A tyrosine on one of the target's helices marks this site, where nonpolar side chains lie close to a glutamate and to backbone groups available for hydrogen bonding. The target was an archaeal PIN domain-containing protein, and the binder a helical miniprotein of 73 residues.

Target: MSVIGLDTCSIIDIFRGDKSIKKFLINNNEVLSATILSYLELQFGINPDDKDHKEEQKYYDNFFSEILHFRLTDKACKKTSEIHWKLRKKGRKIDQFDCTIAGIFLSNGVNKILTRNTKHFERIDKIRVIRY

Starting binder: MTYSERIRRTAKVRGMSEENIEQLLRYIEEKGLDPAEIEIVIFLLLIFVLGDDEEVREMLEELEEAVRRSRAQ

Predicted starting complex, target first:
Amino acid sequence: MSVIGLDTCSIIDIFRGDKSIKKFLINNNEVLSATILSYLELQFGINPDDKDHKEEQKYYDNFFSEILHFRLTDKACKKTSEIHWKLRKKGRKIDQFDCTIAGIFLSNGVNKILTRNTKHFERIDKIRVIRY
Amino acid sequence: MTYSERIRRTAKVRGMSEENIEQLLRYIEEKGLDPAEIEIVIFLLLIFVLGDDEEVREMLEELEEAVRRSRAQ
Repeated sequence: MSVIGLDTCSIIDIFRGDKSIKKFLINNNEVLSATILSYLELQFGINPDDKDHKEEQKYYDNFFSEILHFRLTDKACKKTSEIHWKLRKKGRKIDQFDCTIAGIFLSNGVNKILTRNTKHFERIDKIRVIRY
Repeated sequence: MTYSERIRRTAKVRGMSEENIEQLLRYIEEKGLDPAEIEIVIFLLLIFVLGDDEEVREMLEELEEAVRRSRAQ
């Protein structure tokens, strides 16, 4: 069974019960993975003073406790730099969060990313972008 | 942490009622699900929103099918 990486939007879509990602995941036998950067990005969308966000926070905490997820290691930082400078040589830029998410995944041997926003990752060598 | 604790926690954050949680736990015991099958349970609990009985029924149908396939191998 191979490993597939989730970006932040796919995690939000799972939380919200999106039918397209649910159907993909039911029909797919790959192991789900995420990065600590998506956890950080999710926290930016949670106001700790908002009661309605309590259930969303509990879900994300449980979700990350149950799935494989990777941290920002020295190796991940170096991979992120490689991605950034390769794109810069081609006159291109991507969002620093997306670049770092890809760097973390690649440094852990995960080259498939499941996302609604394929343009975020399609320019990165060695990444196979999978839409749902 | 035990599988039942993991299952209760995950089912609760997805909106599953205590009655339905207990029914699921009884199913797991009665069918004797192995560790790999328990991971399927947790996976389904993560991806389904389970706030009403129809949603729980749909998830349970997927679980029964997945267990049947696993045991047919």

That tyrosine, the target's Y59, met the binder's first and third helices. Each trial made substitutions in the incumbent, the best binder so far, and was compared with it. All structures and outcomes here were predicted by modelling, and none was checked in the laboratory.

## Trial 1

R14K+I42F+F48I changed three contact residues. Binder R14, on helix 1, had hydrogen-bonded to the backbone of target I14 and F15 and rested against F15 and Y59. I42, on helix 3, had touched target E66, and F48, in the following loop, target K22 and I26.

The variant underperformed badly in silico and could not be placed reliably. Lysine may have been unable to reproduce arginine's branched array of hydrogen-bond donors.

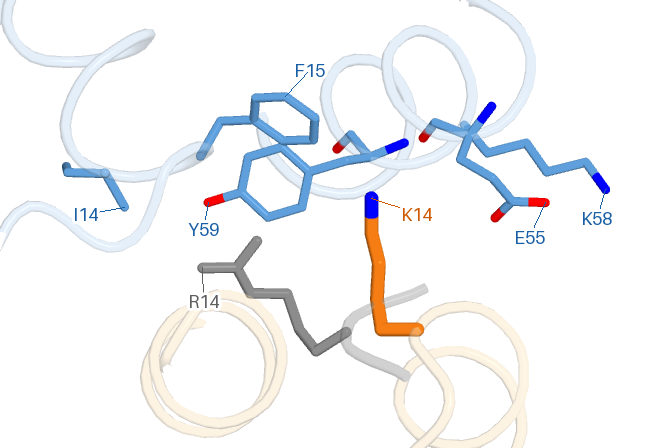
R14K overlaid on the earlier pose near target I14, F15 and Y59, with the old side chain gray, the new one orange and target residues blue. The close-ups each come from a single predicted structure, whose polar contacts are dashed; the text goes by what most predictions agree on, which may be fewer bonds.

## Trial 2

In R14Q+F43Y+L46D, the same arginine changed along with two helix 3 residues. F43 had lain against target L25 and L32, while L46 had touched target F63 and made a backbone hydrogen bond to Y59.

The predicted effect was strongly negative. Binder Y43 added hydrogen bonds to target N28 and the L25 backbone, but Q14 kept only its Y59 contact. D46 lost its hydrogen bond and brought negative charge near target E66, probably a further cost.

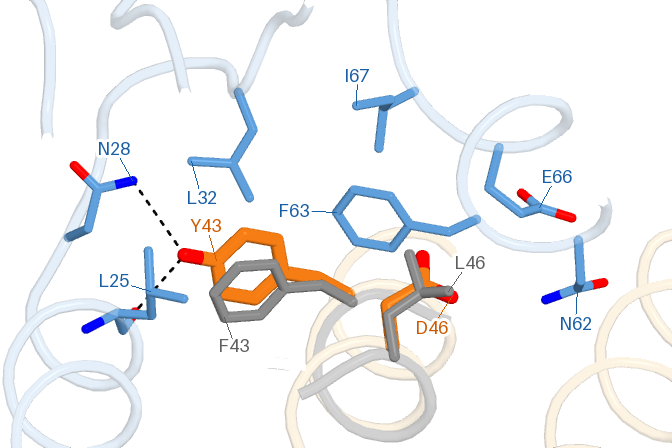
L46D and F43Y among target L25, N28, L32, F63 and E66.

## Trial 3

R9W+F48H+E62Y altered helix 1, the loop and helix 4. Binder R9 had hydrogen-bonded to target N62 and S65 and formed a salt bridge with E66. Binder F48 and E62 had both touched target I26.

By the score, the result was far inferior, and no dependable binding geometry emerged. Tryptophan cannot pair charges with a glutamate, which may have contributed.

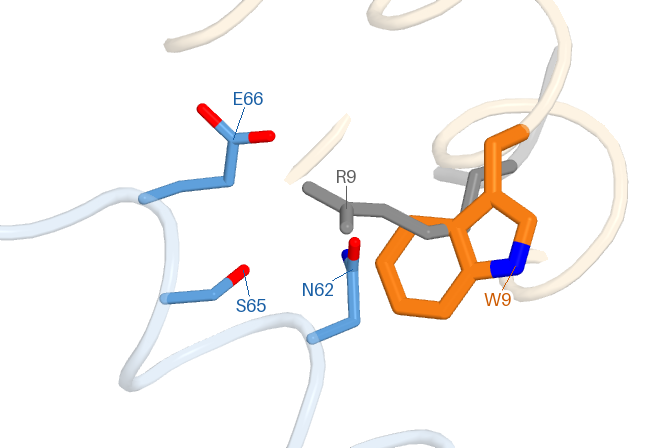
R9W beside target N62, S65 and E66.

## Trial 4

Of the residues replaced in R8E+V41A+E62F, only binder E62 had held a lasting contact, with target I26. R8 lay on helix 1 and V41 on helix 3.

This design greatly underperformed the incumbent in silico, and its position on the target was uncertain. The contacts did not explain so large a loss.

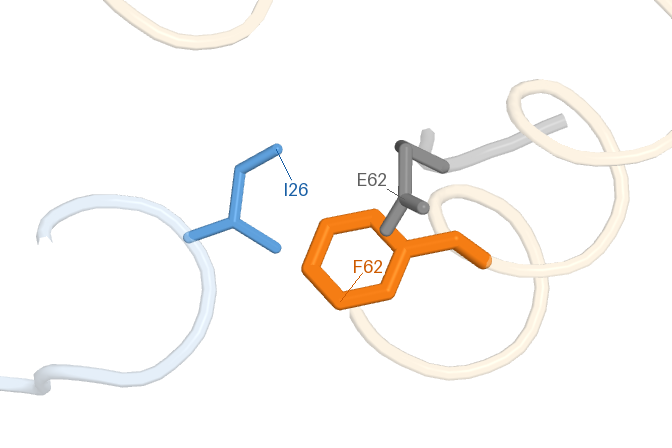
E62F superimposed on the earlier pose next to target I26.

## Trial 5

R6L+R14V+F43S replaced binder R6, a helix 1 salt-bridge partner of target E66. It also replaced R14, at the backbone of target I14 and F15, and F43, against target L25 and L32.

A large negative effect was predicted, with no trustworthy complex. Neither leucine nor valine offers charge or side-chain hydrogen bonds, so polar anchoring was probably lost.

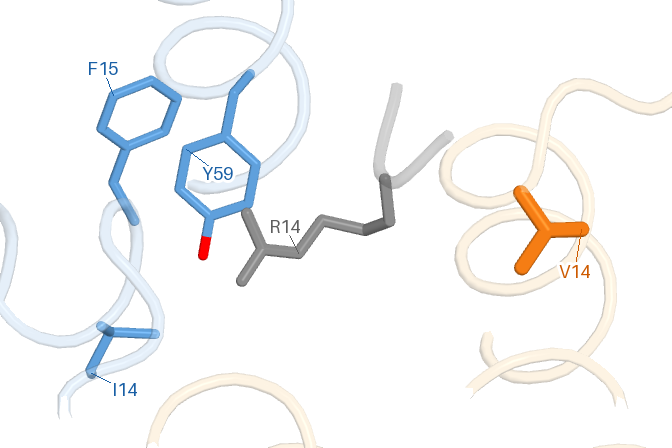
R14V overlaid on the earlier pose near target I14, F15 and Y59.

## Trial 6

R6F+I42F+V49A put aromatic rings at two binder positions that had contacted target E66. V49, in the loop, had only grazed target F15, R16 and G17.

The design proved much inferior by the score and lacked a reliable placement. Plausibly, the rings suited the glutamate poorly, and one had replaced a salt bridge.

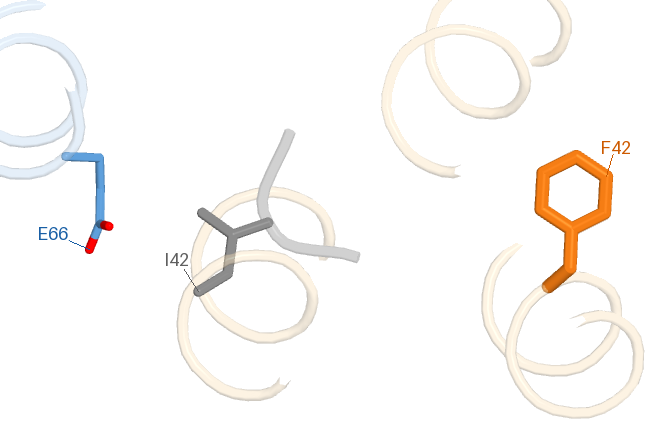
I42F superimposed on the earlier pose beside target E66.

## Trial 7

R14E+L46W+I47L reversed the charge of the arginine facing target I14 and F15. On helix 3, L46 had met target Y59 and F63, and I47 had nestled against target I14, K22 and L25.

In silico it underperformed by a wide margin, leaving the binding mode unresolved. Glutamate cannot donate hydrogen bonds to backbone carbonyls, and tryptophan may have been too bulky.

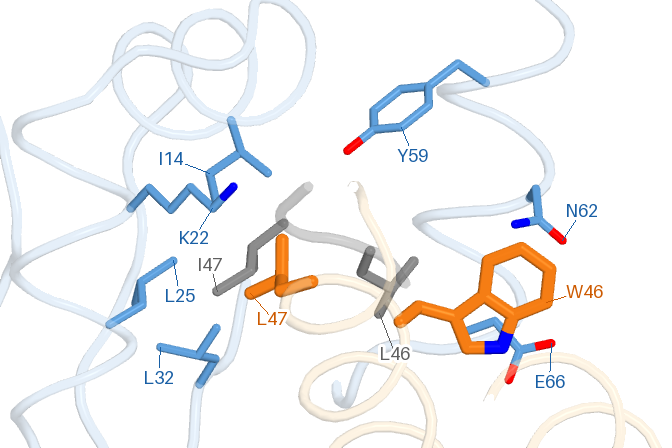
L46W and I47L among target I14, K22, L25, Y59 and E66.

## Trial 8

R6L+F48M+E62M exchanged the binder's R6, paired with target E66, for leucine, and two residues touching target I26 for methionines.

The predicted effect was sharply negative, and the model could not settle on a complex. Loss of the salt bridge or of the loop's aromatic ring could have been responsible.

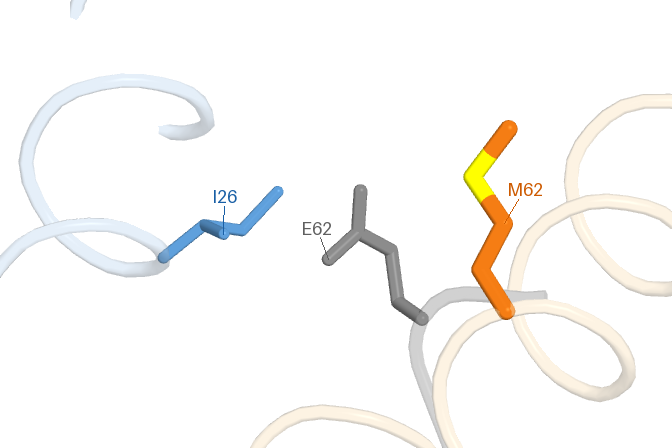
E62M overlaid on the earlier pose near target I26.

## Trial 9

T10S+F43Q+E62V touched three helices. Binder T10 had hydrogen-bonded to target N62, F43 had covered target L25 and L32, and E62 had leaned on target I26.

The variant outperformed the starting design in silico and became the incumbent, with all three substitutions carried forward. S10 kept the hydrogen bond, V62 still touched target I26, and Q43 retained only L32. Valine may have suited its nonpolar neighbour better than glutamate, although the contacts offered no clear explanation.

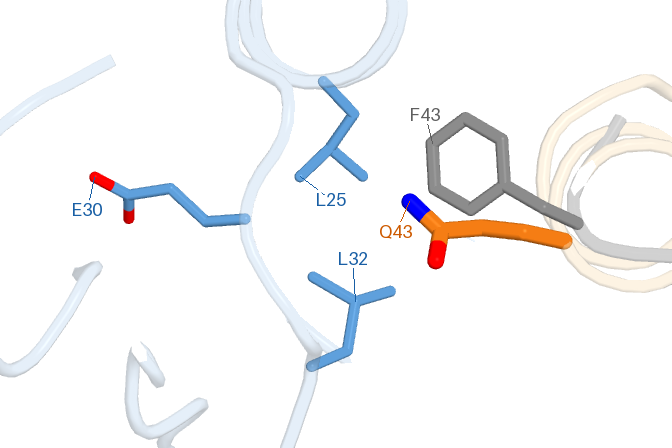
F43Q near target L25, E30 and L32.

## Trial 10

R14T+E55Y+E58N shortened the arginine that reached target I14 and F15. It also replaced two helix 4 glutamates, each of which formed a salt bridge with target K22 in the incumbent.

By the score this was far inferior. Binder T14 merely brushed target Y59, while Y55 and N58 held no lasting contact. Binder Q43 gained hydrogen bonds to the backbone of target E30 and L32, apparently too little compensation.

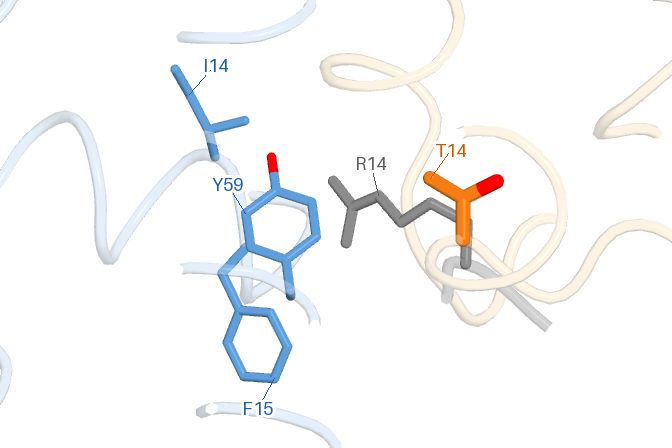
R14T beside target I14, F15 and Y59.

## Trial 11

In I28V+Q43R+A66K, only binder Q43 had been in steady contact, with target L32. I28 sat on helix 2 and A66 on helix 4.

The predicted effect was positive, and the new incumbent retained all three substitutions. Binder R43 stayed against target L32 and hydrogen-bonded to the backbone of L25, N28 and E30. Binder K66 lay against target I26 and bonded to its backbone, while V28 remained away from the interface.

Both long, basic side chains probably helped by satisfying carbonyls where a target helix ends, though neither was tested alone. The binder's E55 salt bridge and V62's close contact with target I26 lapsed.

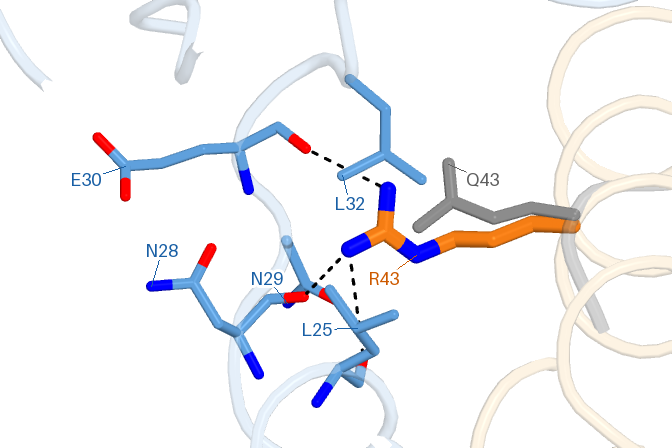
Q43R among target L25, N28, N29, E30 and L32.

## Trial 12

R14K+L46F+V62I made three conservative substitutions. R14 had bonded to the backbone of target I14 and F15, and V62 had skimmed target I26. L46 had touched target F63 and E66, with a backbone bond to Y59.

The design underperformed heavily in silico. Binder F46 reached target I67 and I62 settled against target I26, but the hydrogen bonds at binder positions 14 and 46 disappeared. Positive charge alone seemed insufficient at position 14.

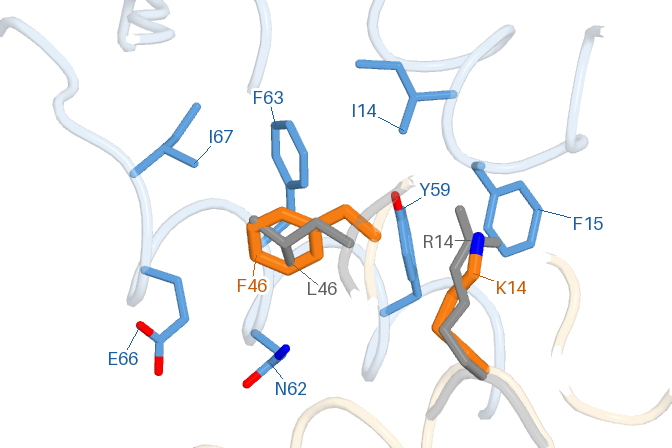
L46F and R14K near target F15, Y59, F63, E66 and I67.

## Trial 13

R9K+R14K+R43H replaced three arginines. R9 had engaged target N62, S65 and E66, while R14 and R43 had bonded to the target's backbone around F15 and N28, respectively.

Its score was greatly inferior to the incumbent's. Binder K9, K14 and H43 still touched target N62, Y59 and L32, respectively, but made no hydrogen bonds or salt bridges. Arginine's reach and guanidinium group had probably mattered.

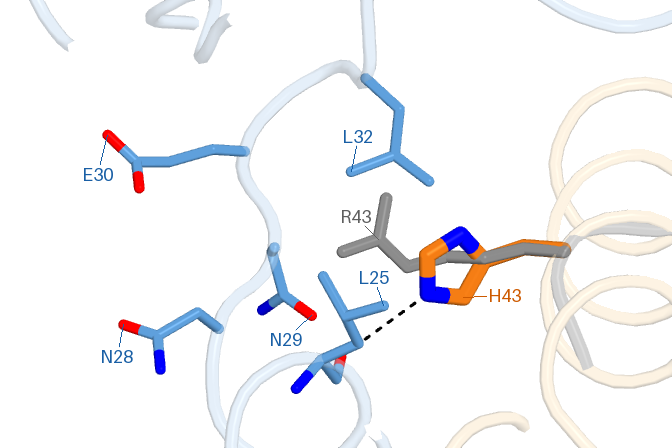
R43H beside target L25, N28, E30 and L32.

## Trial 14

R14Q+I42V+L46E changed the arginine at target I14 and F15, the isoleucine against target E66, and the leucine beside target Y59, F63 and E66.

The predicted effect was large and negative. Binder V42 preserved its contact, and E46 kept the leucine's contacts while adding a hydrogen bond to target N62. Q14 lost the backbone bonds, a likely cause, although an acid beside target E66 may also have been costly.

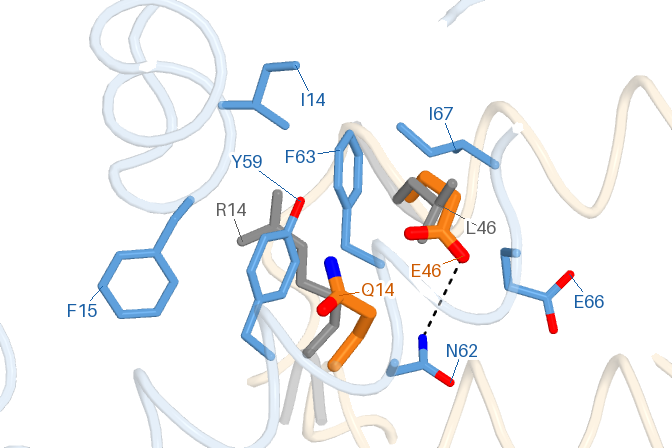
L46E and R14Q near target F15, Y59, N62, F63 and E66.

## Trial 15

R9I+R43E+E58D altered three charged residues. Binder R9 had engaged target N62, S65 and E66, R43 the backbone of target L25, N28 and E30, and E58 the charge of target K22.

The variant fell far below the incumbent in silico, with no credible docking arrangement. Both arginines had given way to side chains unable to donate hydrogen bonds, which probably contributed.

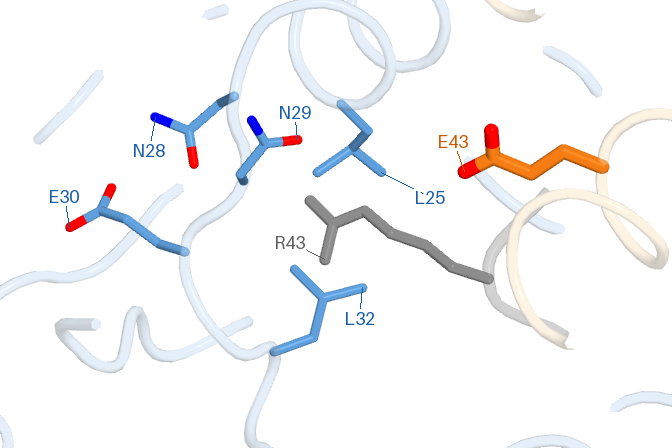
R43E overlaid on the earlier pose near target L25, N28, E30 and L32.

## Trial 16

V13E+I47Q+V62G replaced three aliphatic residues. V13, on helix 1, had rested on target K58, Y59 and N62, I47 had met target K22 and L25, and V62 had lightly touched target I26.

A strongly negative effect was predicted, and the binder's placement was unreliable. Polar groups may have spoiled the nonpolar contacts, and glycine may have loosened helix 4.

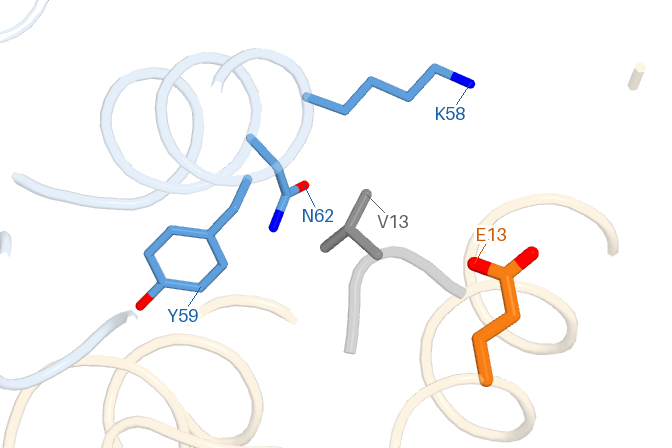
V13E superimposed on the earlier pose beside target K58, Y59 and N62.

## What the predictions favored

The best design came from trial 11 and carried T10S+I28V+F43R+E62V+A66K relative to the start. It was far superior to the starting binder by the score, with a confidently predicted interface.

Final binder: MTYSERIRRSAKVRGMSEENIEQLLRYVEEKGLDPAEIEIVIRLLLIFVLGDDEEVREMLEVLEEKVRRSRAQ

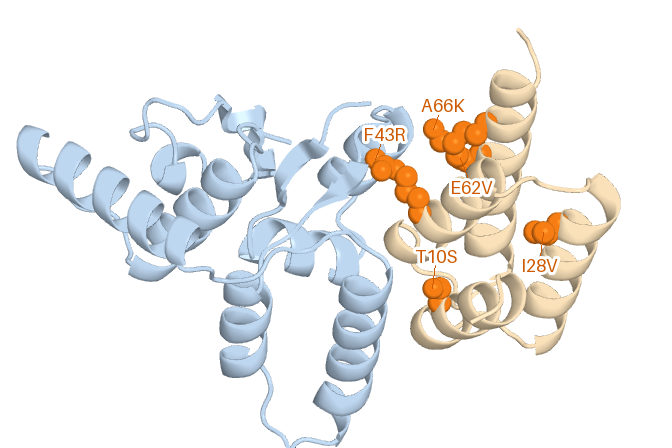
The final complex, with the target pale blue, the binder pale orange and side chains that differed from the start as orange spheres.

Because substitutions always came in groups, preferences at single positions remained inferences. The predictions favored long hydrogen-bond donors facing the target's backbone: binder R14 at I14 and F15, binder R43 at L25, N28 and E30, and binder K66 at I26. They also favored binder R6 and R9 opposite target E66, a small hydroxyl at binder position 10 for target N62, and binder E58 opposite target K22.

The preferred nonpolar core comprised binder V13 and L46 near target Y59, binder I42 against target E66, and binder I47 and F48 along the target's K22 helix. The predictions argued against replacing the interface arginines, even with lysine, against adding acids or bulky rings near target E66, and against making that core polar.